Biochemist: A loop phenylalanine, touched by two binder tyrosines, marks this site on bacterial ribose 5-phosphate isomerase B.

The target sequence is: MRIIIGSDHGGFELKESIKQSLSKDMKIEFYDVGTFNSESADYPTFGSMVAQKVQRGEFERGILVCGTGIGMSIVANRFPNIRAALCHDTYTARMSREHNDSNILIIGGRVTGKDVAMEIVKVWFTSEFQGGRHQRRLEKIADIEKAICDSQSTRPAEK

The starting 64-residue minibinder is: QFYNPEKAAEARSDPEIQALYRELKAAGIEDLPPSDEELREEYVNLGNRGGTAEEFRALLKKIQ

Modelled complex:
Amino acid sequence: MRIIIGSDHGGFELKESIKQSLSKDMKIEFYDVGTFNSESADYPTFGSMVAQKVQRGEFERGILVCGTGIGMSIVANRFPNIRAALCHDTYTARMSREHNDSNILIIGGRVTGKDVAMEIVKVWFTSEFQGGRHQRRLEKIADIEKAICDSQSTRPAEK
Amino acid sequence: QFYNPEKAAEARSDPEIQALYRELKAAGIEDLPPSDEELREEYVNLGNRGGTAEEFRALLKKIQ
């Protein structure tokens, strides 16, 4: 399975731990967009790089890590069709997949212990979308998103 | 380029490569590297496959 991953400096060490653990245990190939050291780095750059490639279908799913996860959540969810889920435990990780079909997992590297984070990631990768009423609810989200995009779209009549 | 664990670990512990990452950050405006898509792809590839110090210097020269 090919996974895109990114972090700022606050998530750097946890991102590295995720790659090392899951590359072995689950045979995941990571495409890491950075950052690549612990020096200060601006989370919007890495968050948008991940969200854009997932939105374009270059990767089916991605992982983002920053200090609290909040900044990455704000950035990733700016992208249409992105369902980025900030998860603090295995229950929210499972529900984000089963009910919400999340396509980006977000973890706060300074607020989530390393062992808990590994469990969150494993649950998120092994949980499956249940469809049914949850699919209908996702379709309502897509309708809202389309309505917002249509109301903001300005197309010259002469185009 | 996908993540290579052994090469990434070597680059991470190499003081010269770590100094070059700091120079790349300083050479960029607010992002690493600049917004140019080709330079970003080169940055990502070096990070994943564990590039050499010469390759990092070449990237830094392109940004500057």
């Amino acid at each position: 399975m090919r996974i895109i991953i990114g972090s700022d400096h606050g998530g750097f060490e946890l991102k590295e731990s995720i790659k090392q653990s899951l590359s072995k245990d689950m045979k995941i190939e990571f495409y890491d967009v950075g950052t690549f050291n612990s020096e200060s780095a601006d989370y919007p750059t890495f968050g948008s790089m991940v969200a854009q490639k997932v939105q374009r279908g270059e990767f089916e799913r991605g992982i983002l890590v920053c200090g609290t996860g909040i900044g990455m959540s704000i950035v990733a969810n700016r992208f249409p069709n992105i369902r980025a889920a900030l998860c603090h435990d295995t229950y929210t990780a499972r529900m984000s997949r089963e009910h919400n079909d999340s396509n980006i997992l977000i973890i706060g590297g300074r607020v989530t212990g390393k062992d808990v984070a590994m469990e969150i990631v494993k649950v998120w990768f092994t949980s499956e979308f249940q469809g049914g009423r949850h699919q209908r609810r996702l379709e309502k989200i897509a309708d809202i998103e389309k309505a917002i995009c249509d109301s903001q779209s300005t197309r010259p009549a002469e185009k | 380029q996908f993540y290579n664990p052994e090469k990434a670990a070597e680059a991470r512990s190499d003081p010269e490569i770590q100094a070059l990452y700091r120079e790349l950050k300083a050479a960029g405006i607010e992002d690493l590297p600049p917004s140019d898509e080709e330079l970003r792809e080169e940055y990502v590839n070096l990070g994943n496959r564990g590039g050499t110090a010469e390759e990092f210097r070449a990237l830094l020269k392109k940004i500057q």

Structural biologist: Every structure here, and every gain, loss or tie in binding, is computed rather than measured. Each design is made from the best so far, the reference, and compared with it.

Biochemist: In binder helix 3, N48 lies against target D32 and hydrogen-bonds to its backbone. What does N48R do?

Structural biologist: Computed binding goes down sharply. The binder cannot be placed reliably, perhaps because arginine is too long for such a close approach to the backbone.

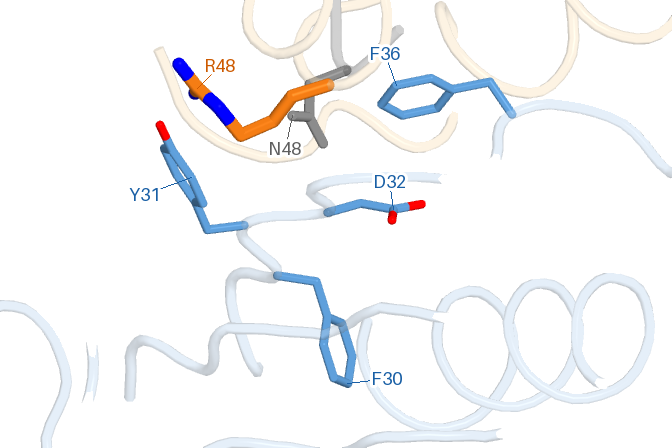
Binder mutation N48R near target F30, Y31 and D32, with the old side chain gray, the new one orange and target residues blue. The close-ups each come from a single predicted structure, whose polar contacts are dashed; the text counts only contacts that most of the models share.

Biochemist: Binder R12 touches target F12 and forms salt bridges with E13 and E16, while binder R40 rests on target M49. What about R12L with R40Y?

Structural biologist: Predicted binding is greatly improved, and this becomes the reference. The leucine meets target F12 without the salt bridges. The tyrosine keeps M49 and hydrogen-bonds to the target's V33 backbone. Binder Y21 also gains target N37, and binder K25 hydrogen-bonds to T35 and N37. Better seating along that loop may explain the gain, but neither mutation can be credited alone.

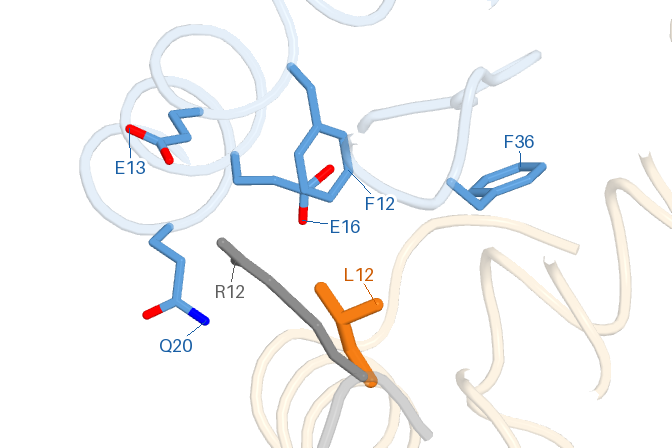
Binder mutation R12L beside target F12, E13 and E16.

Biochemist: In binder helix 1, A9 only grazes target Q20. How does A9Q fare?

Structural biologist: It is expected to be a stronger binder and is carried forward. Glutamine settles against Q20, probably spanning a gap that alanine leaves, although binder K25 loses its packing against target N37.

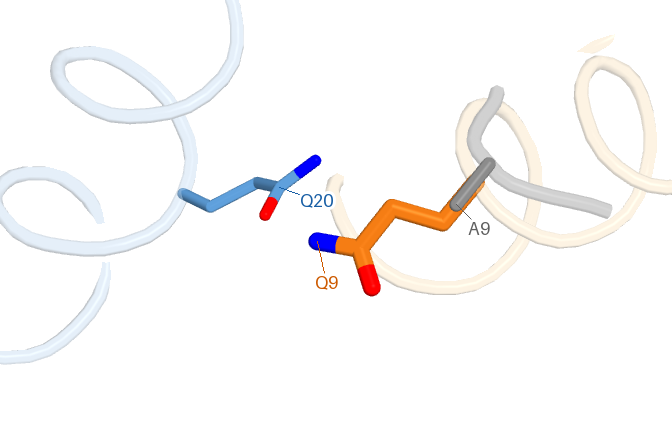
Binder mutation A9Q beside target Q20.

Biochemist: In this reference, binder L12 just brushes target F12, E16 and F36. And L12M?

Structural biologist: Predicted binding is essentially unchanged, so leucine stays. Methionine lies more fully against target F12, apparently adding little.

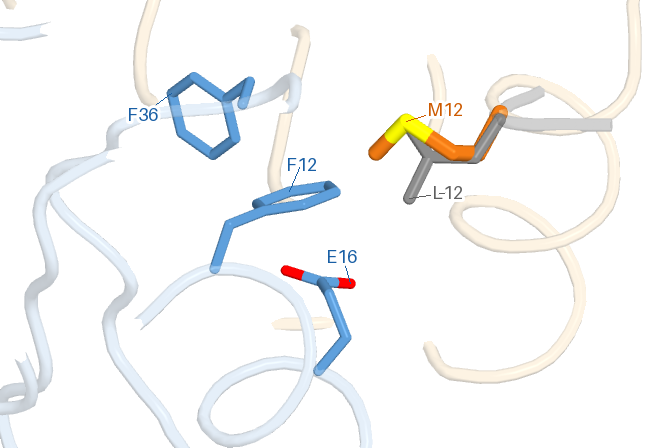
Binder mutation L12M with target F12, E16 and F36.

Biochemist: Neither P33, in a binder loop, nor I63, in helix 4, has a consistent target contact. What comes of P33A with I63V?

Structural biologist: Computed binding stays about level, and neither is kept. Alanine meets target M49, while valine has no regular partner. The added contact may be too small to matter.

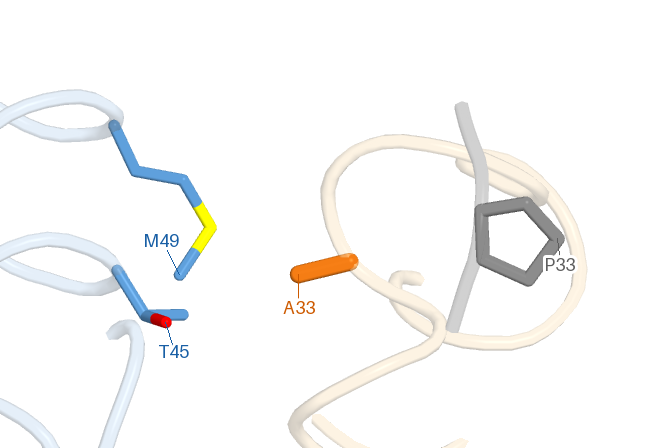
Binder mutation P33A near target T45 and M49, with the old binder overlaid on the new pose.

Biochemist: K25, in binder helix 2, hydrogen-bonds to target T35, N37 and the backbone of E39, which it also leans on. Binder Y43 rests on target F36. What about K25R with Y43V?

Structural biologist: Predicted binding is reduced. Arginine keeps the T35 and N37 bonds but loses E39, and valine hardly reaches F36. Binder Q18 gains hydrogen bonds to that loop, while binder E30 loses its bond to T35. Either mutation could be responsible.

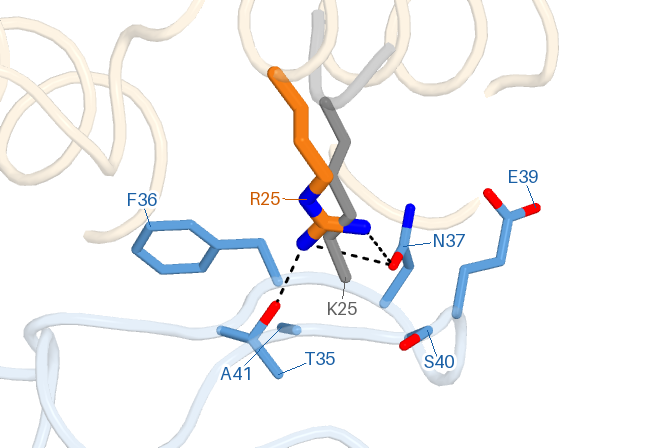
Binder mutation K25R with target T35, N37 and E39.

Biochemist: Back at binder N48, bonded to the target's D32 backbone, what does N48Q give?

Structural biologist: A much weaker binder is expected. Glutamine keeps D32, bonds to the target's F30 backbone and touches Y31. However, binder F2 loses target Y31 and F59, and binder Q9 loses Q20. The extra methylene may shift the binder, trading distant contacts for local ones.

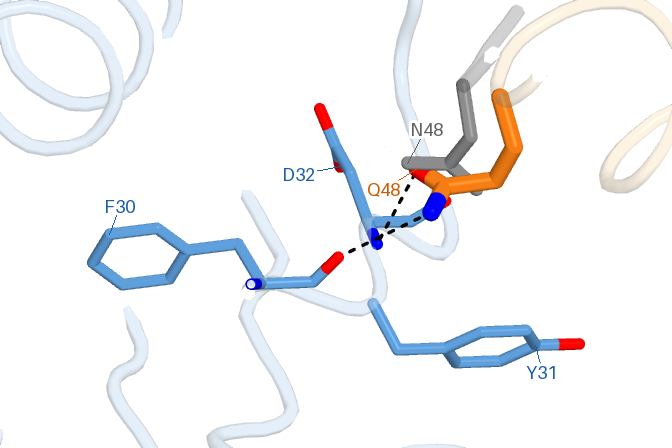
Binder mutation N48Q with target F30, Y31 and D32.

Biochemist: Binder Q9 sits against target Q20, and the binder's loop residue D36 has no lasting partner. How about Q9A with D36N?

Structural biologist: Computed binding goes down. Alanine only skims Q20, and the asparagine finds no regular partner, though binder K25 and E30 gain contacts. Since A9Q helps on its own, reversing it probably explains the loss.

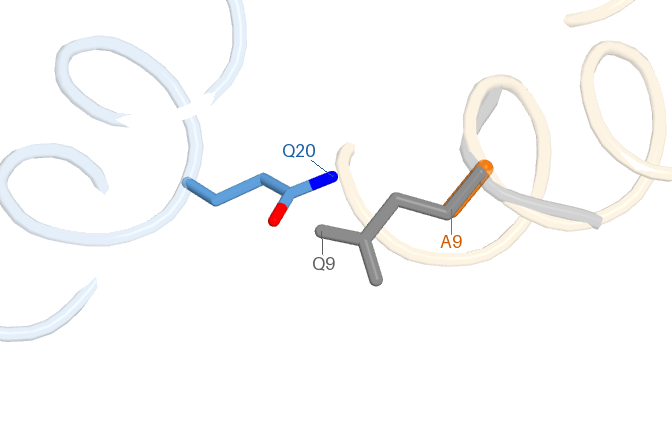
Binder mutation Q9A beside target Q20.

Biochemist: And P33A alone, at that proline with no regular target contact?

Structural biologist: Predicted binding is about the same, and the reference stands. Alanine again reaches target M49, and binder L12 meets target E16, but these contacts seem peripheral.

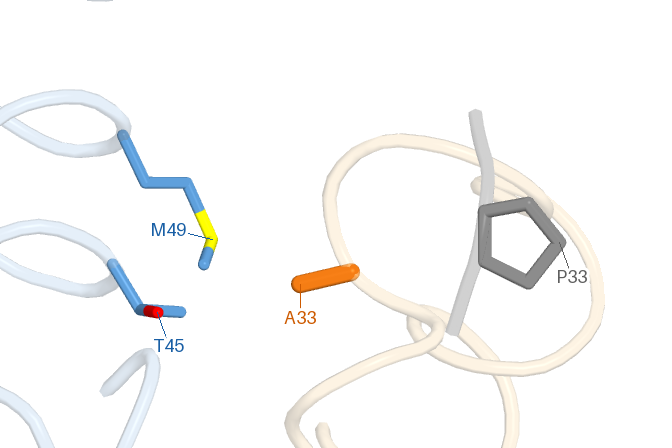
Binder mutation P33A beside target T45 and M49, with the old binder superimposed on the new pose.

Biochemist: What if N48Y replaces the binder asparagine that holds target D32?

Structural biologist: Computed binding falls steeply. No dependable arrangement of the complex emerges. As with arginine and glutamine, the side chain may simply be too large.

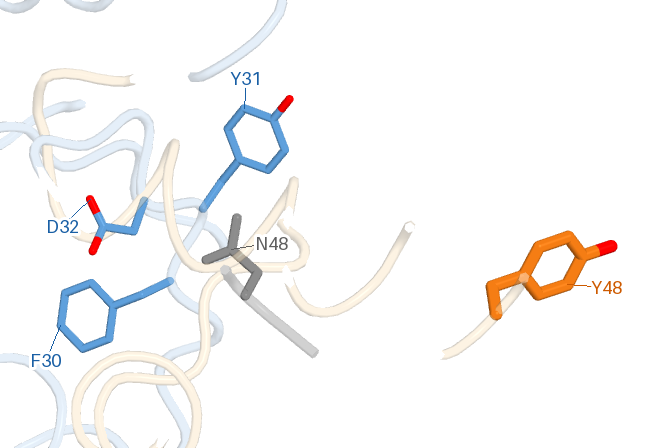
Binder mutation N48Y near target F30, Y31 and D32, with the variant overlaid on the reference pose.

Biochemist: The binder's loop residue E30 hydrogen-bonds to target T35 and touches F46. Binder V44, in helix 3, sits on target Y31 and V33. What follows from E30T with V44L?

Structural biologist: Predicted binding is greatly reduced, and the placement is too uncertain to read contacts. Threonine might fall short of T35, or leucine might crowd the valine's spot, but the effects cannot be separated.

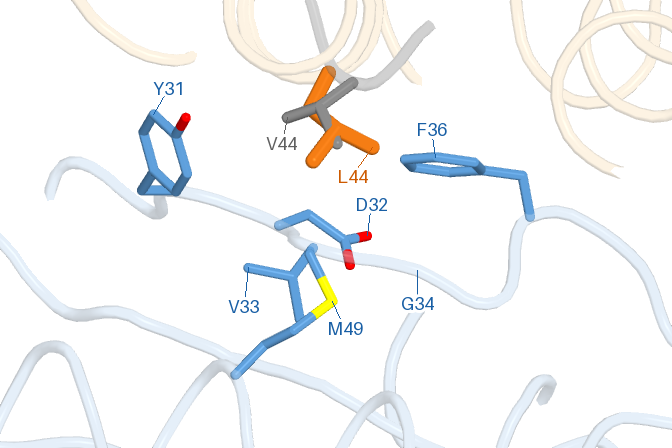
Binder mutation V44L near target Y31, V33 and F36.

Biochemist: Near the binder's N-terminus, F2 nestles among target R2, E29, F30, Y31 and F59. What does F2R do?

Structural biologist: This design is expected to be a far weaker binder. The packing disappears, and the new arginine sits near the target's own R2, where repulsion is likely. Binder Y3 also loses its backbone hydrogen bond to target F30, and binder Q9 and K25 lose packing.

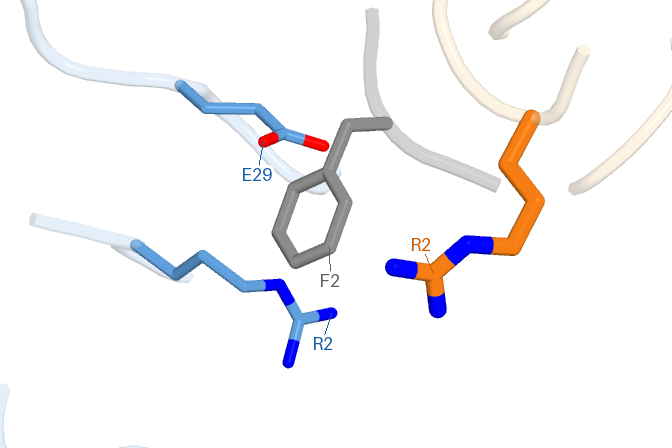
Binder mutation F2R near target R2 and E29, with the old binder overlaid on the new pose.

Biochemist: Binder K25 bonds to target T35, N37 and E39. How does K25V compare?

Structural biologist: Computed binding drops a long way. Valine makes only glancing contact with N37. It has neither lysine's reach nor its amino group, so the lost hydrogen bonds are the likely cause.

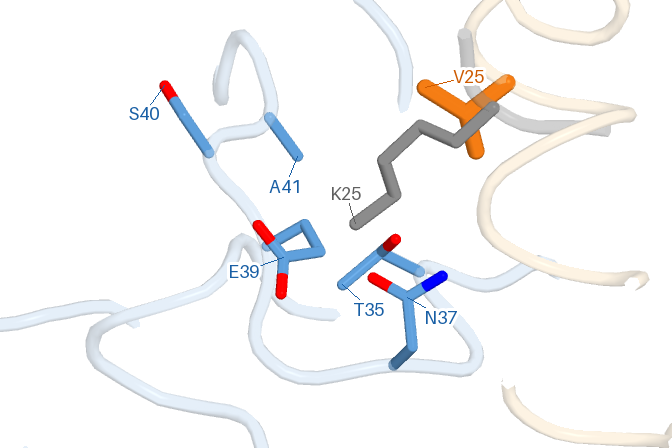
Binder mutation K25V with target T35, N37 and E39.

Biochemist: Binder Y3 touches target K19 and F30, pairing backbones with the latter, while binder G47 in helix 3 scarcely meets target F36. What about Y3F with G47Y?

Structural biologist: Predicted binding is much reduced. Binder F3 keeps the old contacts and adds target Q20, which binder Q9 loses. Binder Y47 hydrogen-bonds to target E16 and K19 and lies against D32 and F36. These mostly richer contacts do not explain the drop.

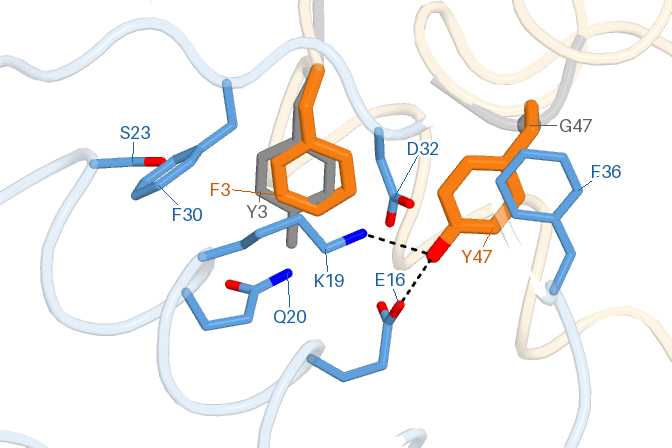
Binder mutations Y3F and G47Y with target E16, K19, Q20, F30, D32 and F36.

Biochemist: Binder F2 contacts target R2, E29, F30, Y31 and F59, and binder L12 grazes target F12, E16 and F36. How does F2L with L12F fare?

Structural biologist: It is expected to be a weaker binder. The new leucine keeps target R2, E29 and Y31 but loses F30 and F59, while the new phenylalanine only skims target F12 and F36. Leucine may underfill the aromatic patch, though neither mutation is isolated.

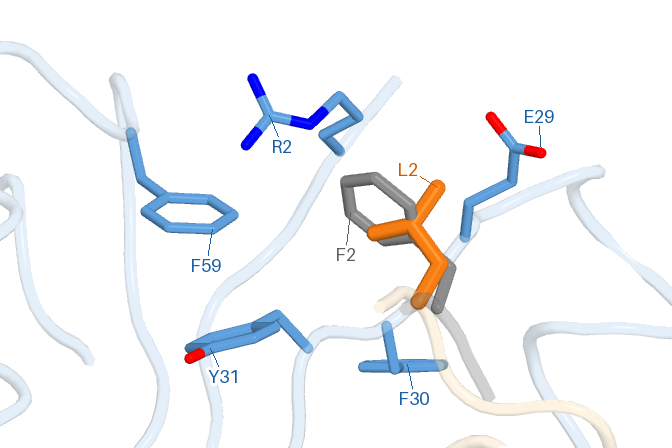
Binder mutation F2L with target R2, E29, F30, Y31 and F59.

Biochemist: And G47I, at the binder glycine that just reaches target F36?

Structural biologist: Computed binding goes down heavily. Isoleucine presses on F36, and binder E37 and E41 form salt bridges with target R56 and K53. Yet binder Q9 and K25 lose their packing on target Q20 and E39, suggesting that bulk here shifts the binder, as it might with tyrosine.

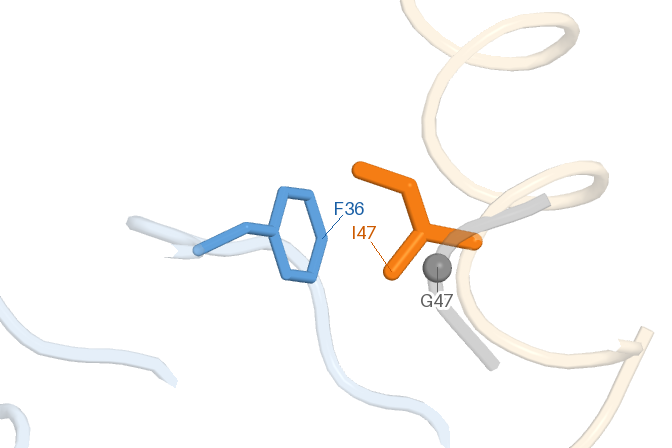
Binder mutation G47I beside target F36.

Biochemist: Which design is best overall?

Structural biologist: The one carrying A9Q, R12L and R40Y. Its predicted binding is greatly improved over the start, and its interface is modelled with confidence.

Its sequence is: QFYNPEKAQEALSDPEIQALYRELKAAGIEDLPPSDEELYEEYVNLGNRGGTAEEFRALLKKIQ

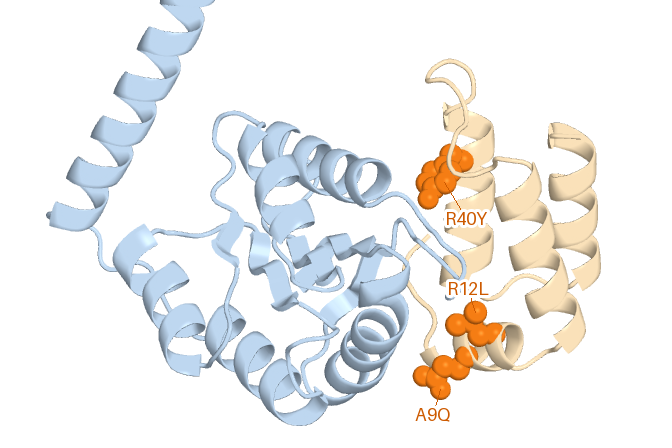
The whole final complex, with the target pale blue, the binder pale orange and side chains that differ from the start as orange spheres.

Biochemist: So what does this target want from a binder?

Structural biologist: The predictions favor an aromatic ring at binder position 2 against target F30, Y31 and F59, with binder Y3 pairing backbones alongside. They favor a long hydrogen-bond donor, binder K25, for target T35, N37 and E39, and a short amide, binder N48, for the target's D32 backbone. Glutamine at binder position 9 reaches target Q20.

The best model also has binder Y21 and Y43 on target F36, binder V44 on target Y31 and V33, and binder E30 bonded to target T35. Binder Y40, bonded to the target's V33 backbone, is favored together with leucine or methionine at binder position 12.

The predictions argue against arginine at binder position 2, a short nonpolar residue at 25, bulk at 47 and larger side chains at 48, even when they add local contacts.